The target was a DUF4326 domain-containing protein.

Target sequence: MPKRIHRKTRYTKLPEGAVLVTRGSRWGNPFRLVEHGGEYTREESIRLYREYIIKKIREEPERYDLSLLRGKDLACSCKLEELCHGDVLLELANGPAFA

Starting antibody Fv, with heavy (HC) and light (LC) chains each numbered sequentially: VH: DVKLVESGGGLVKPGGSLKLSCAASGFTFSSSRMSWVRQTPEKRLEWVAIILPGVDMTYYSDSVKGRFTISRDNAKNTLYLQMSSLKSEDTAMYYCTRYRRLGKTGRTIPYWGQGTSVTVSS VL: DIQMTQSPASLSASVGETVTITCRASGNIYGRLAWYQQKQGKSPQLLVYNYKNLEDGVPSRFSGSGSGTQYSLKINSLQPEDFGSYYCQHNDVTRWTFGGGTKLEIK

Folding the sequences together gives this model.
């Protein structure tokens, strides 16, 4: 039911209740892609992000509270046909592991 | 010129502790992935630990996890390996290594220091 | 985890011969493989990166090739300075996996 929303530009209005998980938010992915001047492929970036965000949730549970994301659409700049860190957040927030 | 200089090796008894250092120069240390690799007396190469820049994430081989801690001091351009509960199997030459940045099209390529020797013996 | 199986473990050859050392990965590594030469008493030195690219200063008699899970280092017309140990390495972003090494000795 909760889904990723592709935010084409920073001027795009989000649906009510959607949460930004872009680079400027606490949920941003710090593992930049080669195509954006970083050192990671997409697969590498997403694999690292999963480990990173689980660590953050464990160490700073008040700041990285998955209940803030549960049941909500997540907006990022990634195309919907591409995997991104938003897919990791959807899985963690709406799965049983942190419920 | 990239330069990695290891120090702090020595002879230590089983169960003991030792802290290795690696002085780095010739690159932006704070943005670099750094690691430790060891070479056993049988000449096998084994990775030990990796530290990612900027996100404080560390990874260890199963043989050292829970006993070794990799860390860095970006102000001093220095990489560390704190070794505890040392075993005879930890006897090796320990190399500080650096990833070369992947860039636009390249792959990461490690640079090696000269090594520092650790001997764990009764 | 990717395991690297390197063969042969040792190899005797004469100056002027051509030799091939192989590494097999337990899964597809997409060309993320390097080759190192280690001479007695020295740290390993990079020969080949990205499975096929020669590091600066490496003679053209060295060549790397492969795809998927199978990779090779070829040394044409061996020279006296080529004797030593050779290692392959797969480099993931969070782990390094080395082959067991090949000792190349003069016959």
């Amino acid at each position: 039911m909760p889904k990723r929303i592709h935010r084409k530009t920073r001027y795009t209005k989000l649906p009510e209740g959607a949460v930004l998980v872009t680079r400027g938010s606490r949920w941003g992915n710090p593992f930049r892609l080669v195509e954006h001047g970083g050192e990671y492929t997409r697969e590498e970036s997403i694999r690292l992000y999963r480990e990173y965000i689980i660590k953050k949730i464990r160490e700073e549970p008040e700041r990285y509270d998955l209940s803030l994301l549960r049941g909500k659409d997540l907006a990022c700049s990634c195309k919907l046909e591409e995997l991104c860190h938003g897919d990791v957040l959807l899985e963690l927030a709406n799965g049983p592991a942190f419920a | 010129d990239v330069k990695l200089v290891e120090s702090g090796g020595g002879l230590v008894k089983p169960g003991g502790s030792l802290k290795l250092s690696c002085a780095a120069s010739g690159f932006t240390f704070s943005s670099s992935r750094m690691s430790w690799v060891r070479q056993t007396p049988e000449k096998r190469l084994e990775w030990v630990a990796i530290i990612l820049p900027g996100v404080d994430m560390t990874y260890y081989s199963d043989s050292v996890k829970g006993r070794f801690t990799i860390s860095r001091d970006n102000a001093k351009n220095t990489l560390y390996l704190q070794m505890s509960s040392l075993k005879s199997e930890d006897t090796a030459m320990y190399y500080c290594t650096r990833y070369r940045r992947l860039g636009k099209t390249g792959r990461t390529i490690p640079y090696w220091g000269q090594g520092t020797s650790v001997t764990v013996s009764s | 985890d990717i395991q690297m199986t390197q063969s042969p473990a040792s190899l005797s050859a004469s100056v002027g011969e051509t030799v091939t050392i192989t590494c097999r990965a337990s899964g597809n590594i997409y060309g993320r493989l390097a080759w190192y030469q280690q001479k007695q008493g020295k740290s390993p030195q990079l020969l080949v990166y990205n499975y096929k690219n020669l590091e600066d200063g490496v003679p053209s008699r060295f060549s790397g090739s492969g795809s998927g899970t199978q990779y090779s280092l070829k040394i044409n017309s061996l020279q006296p300075e080529d004797f030593g140990s050779y290692y392959c390495q797969h480099n993931d972003v969070t782990r390094w996996t080395f082959g067991g090494g090949t000792k190349l000795e003069i016959k």

All structures and outcomes were computed predictions of interface quality, untested by experiment.

## Mutant 1

HC glycine 103, a CDR-H3 residue with no consistent target contact, was changed to asparagine. The mutant ranked higher than the start and became the reference. Asn103 only grazed target Val34, which hardly explained the gain.

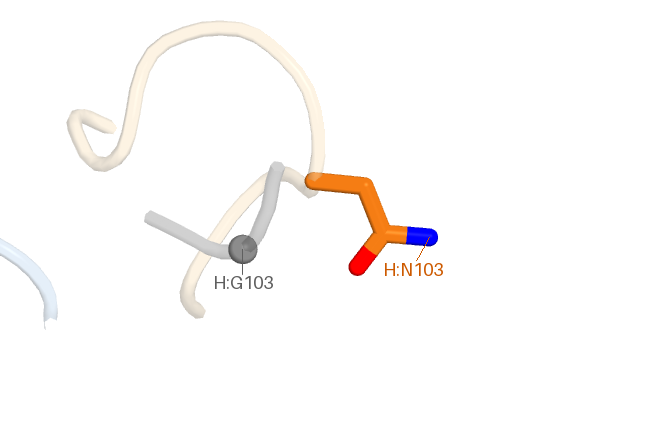
HC glycine 103 to asparagine, old residue gray and new orange; target residues, blue in other close-ups, are too distant to appear. Throughout, dashed lines are the polar contacts of just the one model drawn; only those that persist from model to model count as bonds in the text.

## Mutant 2

HC arginine 33 to asparagine in CDR-H1 was paired with HC leucine 52 to phenylalanine in CDR-H2. Arg33 had formed a salt bridge with target Glu39, and Leu52 had rested against target Leu48. The pair ranked far lower and could not be placed reliably on the target. Lost charge pairing, added bulk or both may have been responsible.

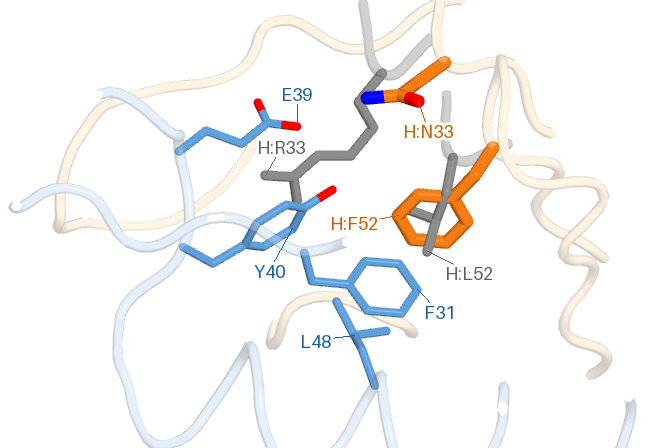
HC arginine 33 to asparagine and leucine 52 to phenylalanine, with target Phe31, Glu39, Tyr40 and Leu48.

## Mutant 3

HC leucine 102 to isoleucine altered a CDR-H3 residue without lasting target contacts. It was predicted to destabilize the complex. Ile102 made none either, but HC Val55 lost its packing against target Tyr52, and HC Asp56 left the vicinity of like-charged target Glu59. Branching nearer the backbone may have shifted the loop, and with it the pose.

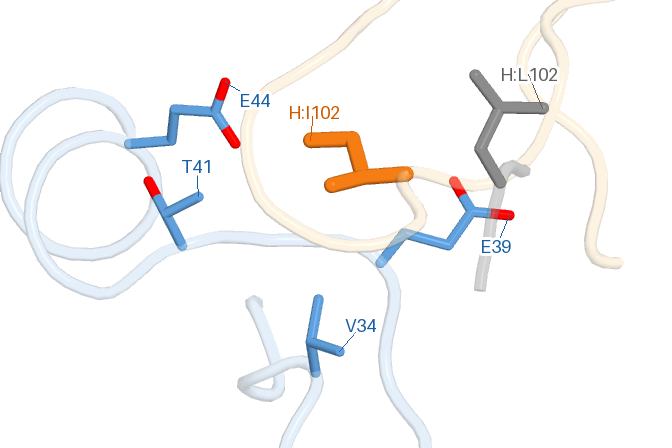
HC leucine 102 to isoleucine, old binder overlaid on the new pose, with target Val34, Glu39, Thr41 and Glu44.

## Mutant 4

HC arginine 107 to phenylalanine in CDR-H3 accompanied LC aspartate 92 to isoleucine in CDR-L3. Arg107 had made a salt bridge to target Glu44; Asp92 had made one to target Arg47 while lying near Glu44. A much weaker binder was expected. No dependable binding pose emerged, possibly because hydrophobic groups could not replace the charge pairing along this target helix.

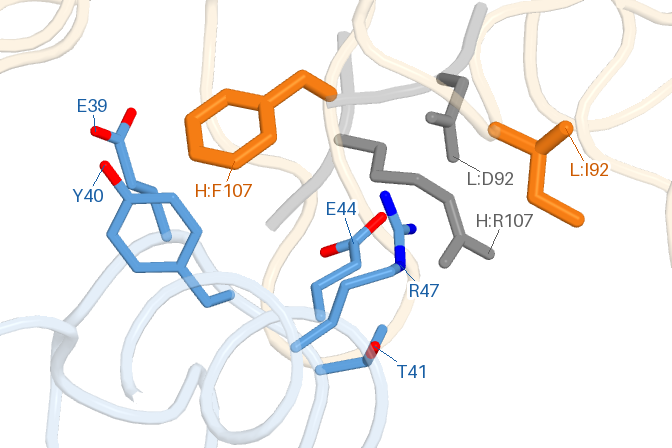
HC arginine 107 to phenylalanine and LC aspartate 92 to isoleucine, overlaid on the earlier pose, with target residues including Glu44 and Arg47.

## Mutant 5

In CDR-H2, HC valine 55, nestled against target Pro30, Phe31 and Tyr52, was changed to glutamine. This ranked lower than the reference. Gln55 kept those neighbors, but HC Asp56 lost its salt bridge to target Lys55, and HC Arg101 its packing against target Glu39. A longer, polar side chain probably suited the hydrophobic patch less well.

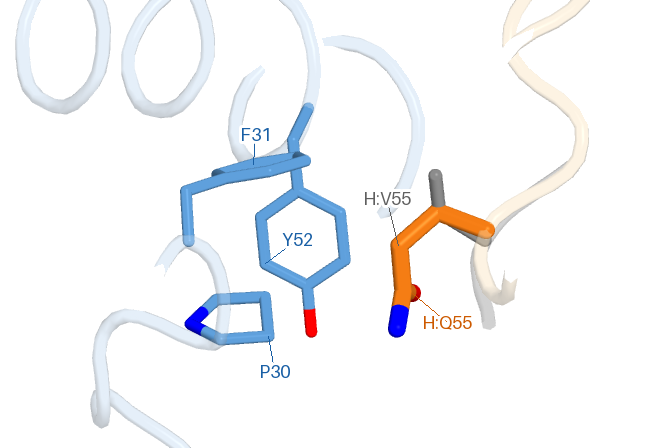
HC valine 55 to glutamine, with target Pro30, Phe31 and Tyr52.

## Mutant 6

The substitutions were HC tyrosine 59 to glutamate in CDR-H2 and HC glycine 106 to proline in CDR-H3. Tyr59 had lain against target Glu51 and hydrogen-bonded to it, whereas Gly106 had no regular partner. Together they were predicted to destabilize the complex severely, and the pose was uncertain. Repulsion from Glu51 was a plausible cause, as was a proline-constrained loop.

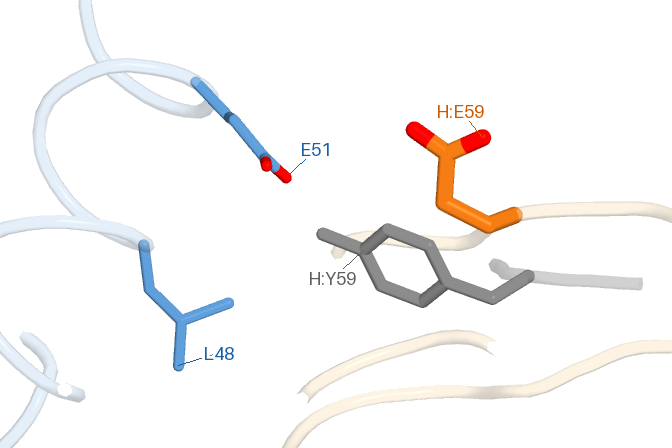
HC tyrosine 59 to glutamate, with target Leu48 and Glu51.

## Mutant 7

LC aspartate 92, the salt-bridge partner of target Arg47, was changed to histidine. The mutant ranked far lower. His92 only brushed Arg47, and although LC Arg32 no longer sat near that like charge, this evidently did not compensate. The result suggested that the negative charge at LC 92 mattered.

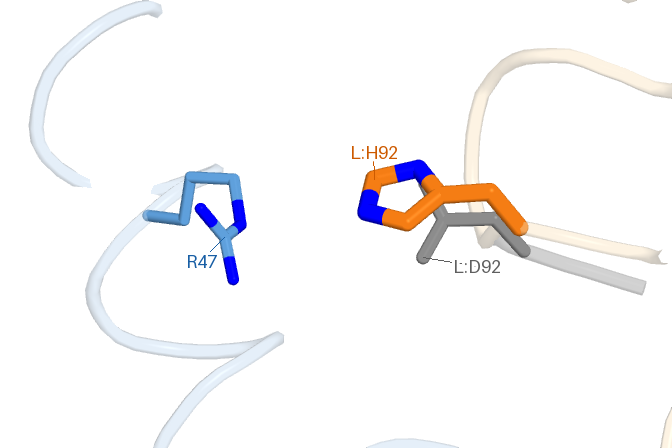
LC aspartate 92 to histidine, beside target Arg47.

## Mutant 8

HC tyrosine 59 to phenylalanine removed the hydroxyl that bonded to target Glu51, while HC threonine 105 to asparagine changed a CDR-H3 residue without persistent contacts. The result was expected to be a weaker binder. Phe59 packed against target Leu48 and Glu51, and Asn105 found no partner. The missing hydrogen bond was the likelier cause, though it was not isolated.

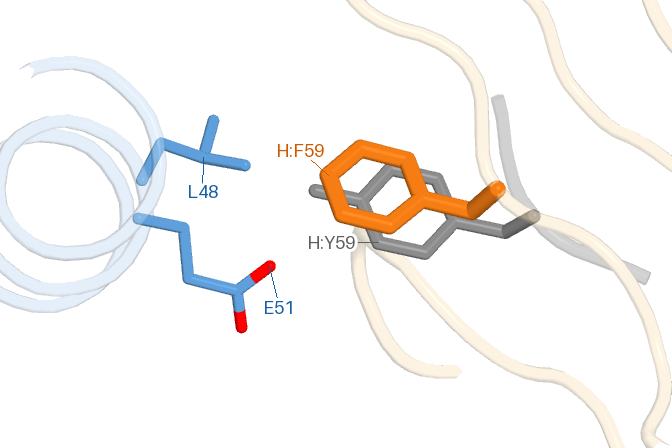
HC tyrosine 59 to phenylalanine, with target Leu48 and Glu51.

## Mutant 9

HC arginine 107, salt-bridged to target Glu44, was changed to leucine. The ranking was essentially unchanged, and the reference was kept. Leu107 did not engage the target, while HC Arg33 gained packing against target Tyr40. The bridge therefore seemed dispensable.

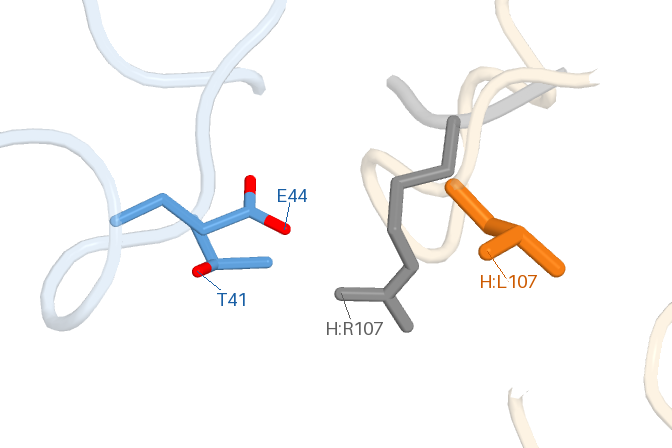
HC arginine 107 to leucine, with target Thr41 and Glu44.

## Mutant 10

HC serine 31 to threonine in CDR-H1 was combined with HC arginine 107 to lysine. Ser31 had lacked a stable contact, and Arg107 had paired with target Glu44. Predicted to stabilize the complex, both substitutions entered the reference. Thr31 lightly touched target Glu39 and Lys107 gave up the bridge, so the contacts offered no clear explanation.

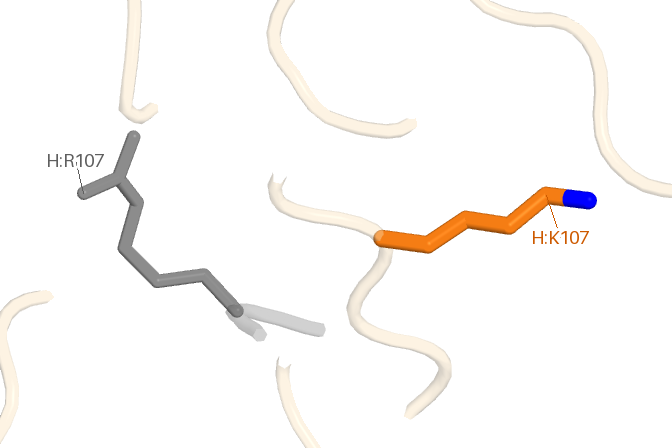
HC arginine 107 to lysine, old binder overlaid on the new pose, with no target residue in range.

## Mutant 11

HC valine 55 to isoleucine came with HC tyrosine 59 to phenylalanine. Val55 had touched target Pro30, Phe31 and Tyr52, and Tyr59 had hydrogen-bonded to target Glu51. The combination ranked far lower. Ile55 retained only Phe31, Phe59 met target Leu48 and Glu51 without the hydrogen bond, and HC Asp56 lost its bridge to target Lys55. A poorer fit of the larger isoleucine may have compounded the hydroxyl's loss.

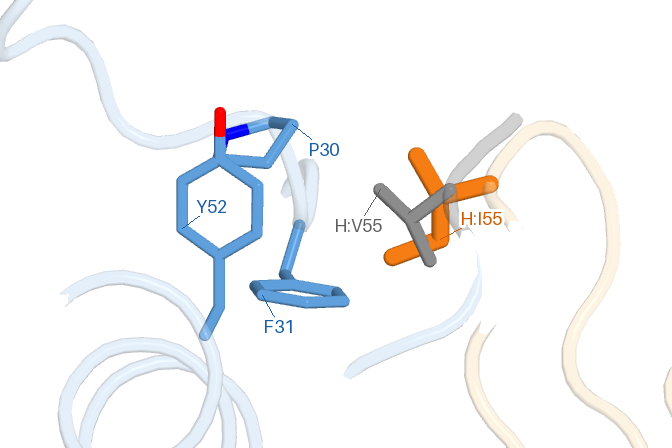
HC valine 55 to isoleucine, with target Pro30, Phe31 and Tyr52.

## Mutant 12

HC lysine 107 to arginine was joined by LC lysine 52 to asparagine in CDR-L2. Neither lysine had consistently reached the target. This mutant was expected to bind more weakly. Yet Arg107 regained its bridge to target Glu44, HC Asp56 added a backbone hydrogen bond to target Lys55, and Asn52 remained unengaged. The contacts did not account for the decline.

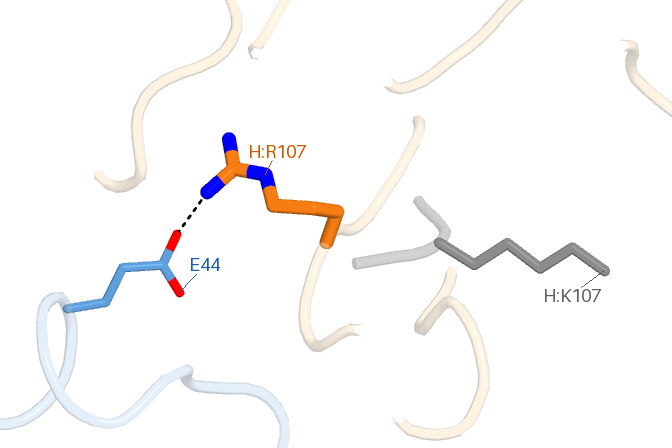
HC lysine 107 to arginine, old binder overlaid on the new pose, with target Glu44.

## Mutant 13

HC valine 55 to threonine put a hydroxyl in place of a methyl in the side chain touching target Pro30, Phe31 and Tyr52. It ranked lower. Thr55 held Pro30 and Phe31 but lost Tyr52. With shape nearly preserved, added polarity was the probable cost.

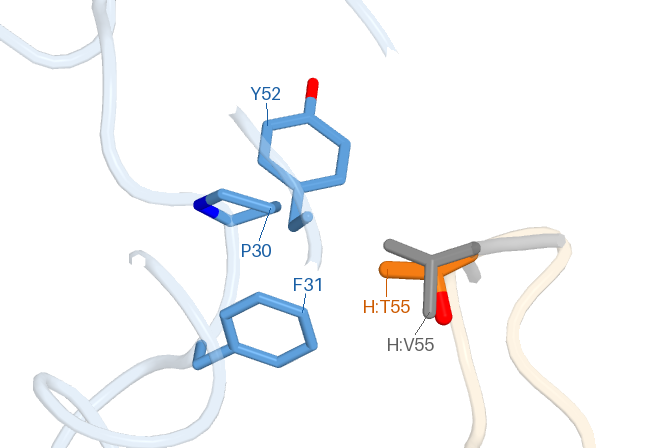
HC valine 55 to threonine, with target Pro30, Phe31 and Tyr52.

## Mutant 14

HC arginine 33 to leucine was tried with HC valine 55 to glutamate. Arg33 had engaged both the charge and backbone of target Glu39 and leaned on target Tyr40; Val55 had occupied the hydrophobic patch. Strong destabilization was predicted. Leu33 lost those contacts, Glu55 stayed on the patch, and HC Asp56 lost its bridge to target Lys55. Releasing Glu39 and placing a charge among nonpolar rings could each have contributed.

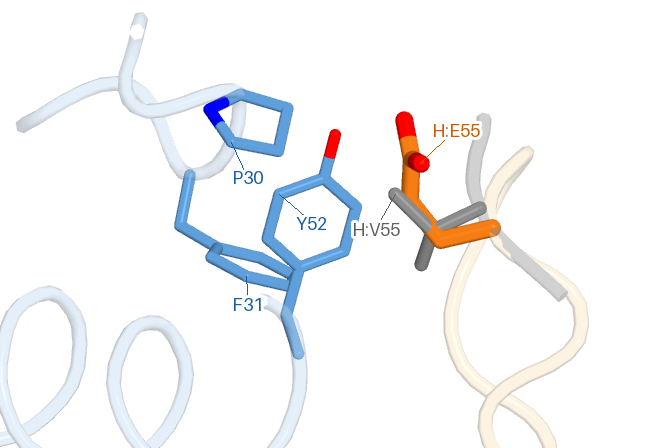
HC valine 55 to glutamate, with target Pro30, Phe31 and Tyr52.

## Mutant 15

This mutant carried HC leucine 102 to tyrosine and LC aspartate 92 to serine. Leu102 had no settled partner, while Asp92 had paired with target Arg47. It ranked lower. Neither new residue maintained a target contact, and LC Arg32 lost a salt bridge to target Glu43. Lost charge pairing was again a likely reason, though Tyr102 could not be excluded.

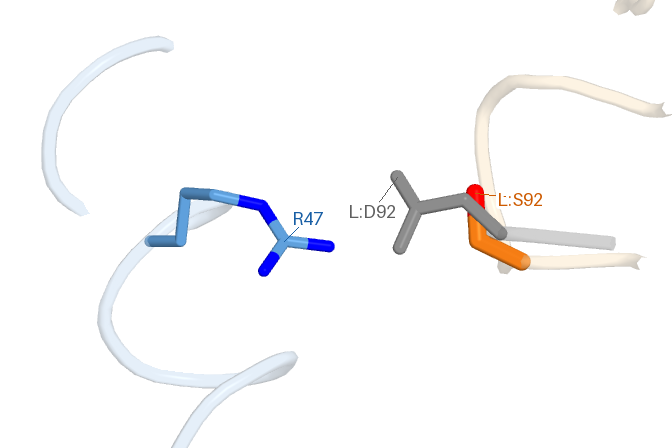
LC aspartate 92 to serine, beside target Arg47.

## Mutant 16

HC glycine 54 to proline in CDR-H2 was paired with HC arginine 100 to lysine in CDR-H3. Neither original residue had a sustained target contact. The mutant was expected to be a stronger binder and became the reference. Pro54 packed against target Pro30 and Phe31, while Lys100 stayed unengaged. HC Pro53 gained a backbone hydrogen bond to target Tyr40 and HC Tyr59 reached target Leu48, although HC Asp56 lost its bridge to target Lys55. Proline may have extended the hydrophobic contact and stiffened the loop, but it was not tested alone.

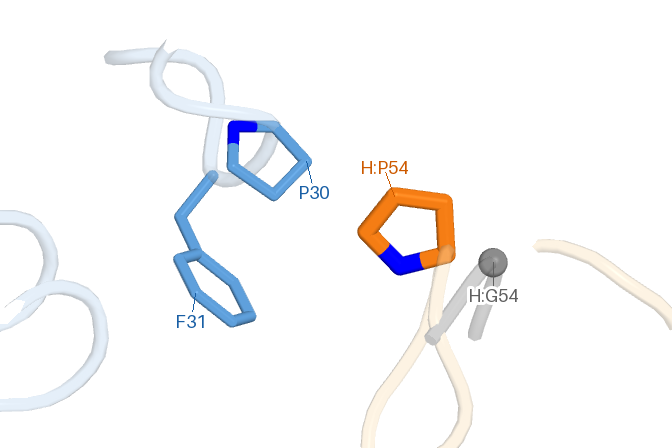
HC glycine 54 to proline, with target Pro30 and Phe31.

## Mutant 17

HC proline 53 to isoleucine accompanied HC tyrosine 59 to tryptophan. Pro53 had made the backbone bond to target Tyr40; Tyr59 had touched target Leu48 and Glu51, hydrogen-bonding to the latter. The pair ranked far lower. Those contacts survived, and target Glu39 gained packing from Ile53 and a salt bridge from HC Lys100. However, HC Arg33 lost its bond to the Glu39 backbone, and HC Pro54 and Met57 came away from target Phe31, suggesting that the bulkier residues had displaced CDR-H2.

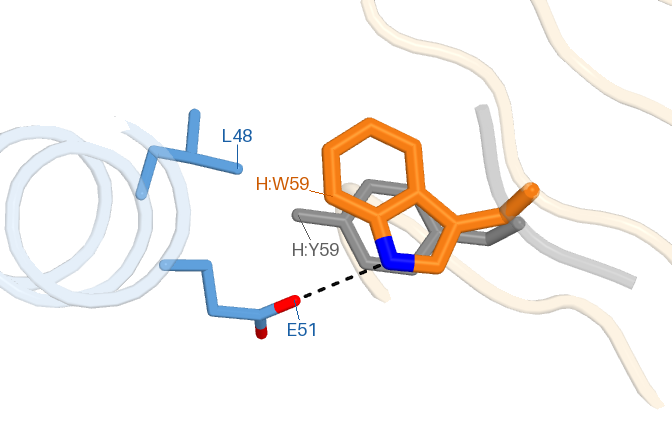
HC tyrosine 59 to tryptophan, with target Leu48 and Glu51.

## Mutant 18

HC valine 55, still against target Pro30, Phe31 and Tyr52, was changed to asparagine. The substitution was predicted to destabilize the complex. Asn55 kept only Phe31, and HC Met57 lost its packing against target Glu51. Once more, a polar group seemed ill suited to this patch.

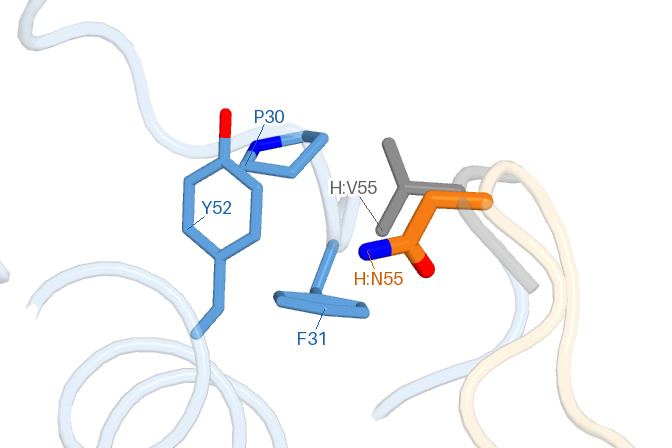
HC valine 55 to asparagine, with target Pro30, Phe31 and Tyr52.

## What the predictions favored

Mutant 16 was the best design, ranking far higher than the start with a confidently predicted interface. It carried HC serine 31 to threonine, glycine 54 to proline, arginine 100 to lysine, glycine 103 to asparagine and arginine 107 to lysine.

Final sequence: VH: DVKLVESGGGLVKPGGSLKLSCAASGFTFSTSRMSWVRQTPEKRLEWVAIILPPVDMTYYSDSVKGRFTISRDNAKNTLYLQMSSLKSEDTAMYYCTRYKRLNKTGKTIPYWGQGTSVTVSS VL: DIQMTQSPASLSASVGETVTITCRASGNIYGRLAWYQQKQGKSPQLLVYNYKNLEDGVPSRFSGSGSGTQYSLKINSLQPEDFGSYYCQHNDVTRWTFGGGTKLEIK

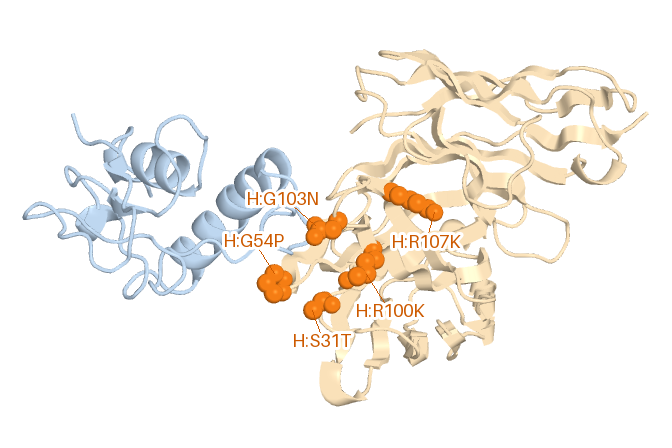
The final complex, target pale blue and binder pale orange, with side chains differing from the start as orange spheres.

The predictions favored a compact, nonpolar CDR-H2 surface, with HC Pro54, Val55 and Met57 covering the patch of target Pro30, Phe31 and Tyr52. HC Leu52 and LC Val93 added packing around target Leu48, although Met57 and Val93 were never varied.

Around this core, they favored matched polar partners: LC Asp92 for target Arg47, HC Arg33 for target Glu39, and the HC Tyr59 hydroxyl for target Glu51. Of these, only Asp92 was tested by a lone substitution. The salt bridge from HC 107 appeared unnecessary.

The changes to avoid, by these predictions, were polar or larger residues at HC 55, loss of charge at LC 92 or HC 33, and combinations adding bulk at HC 52, 53 or 59.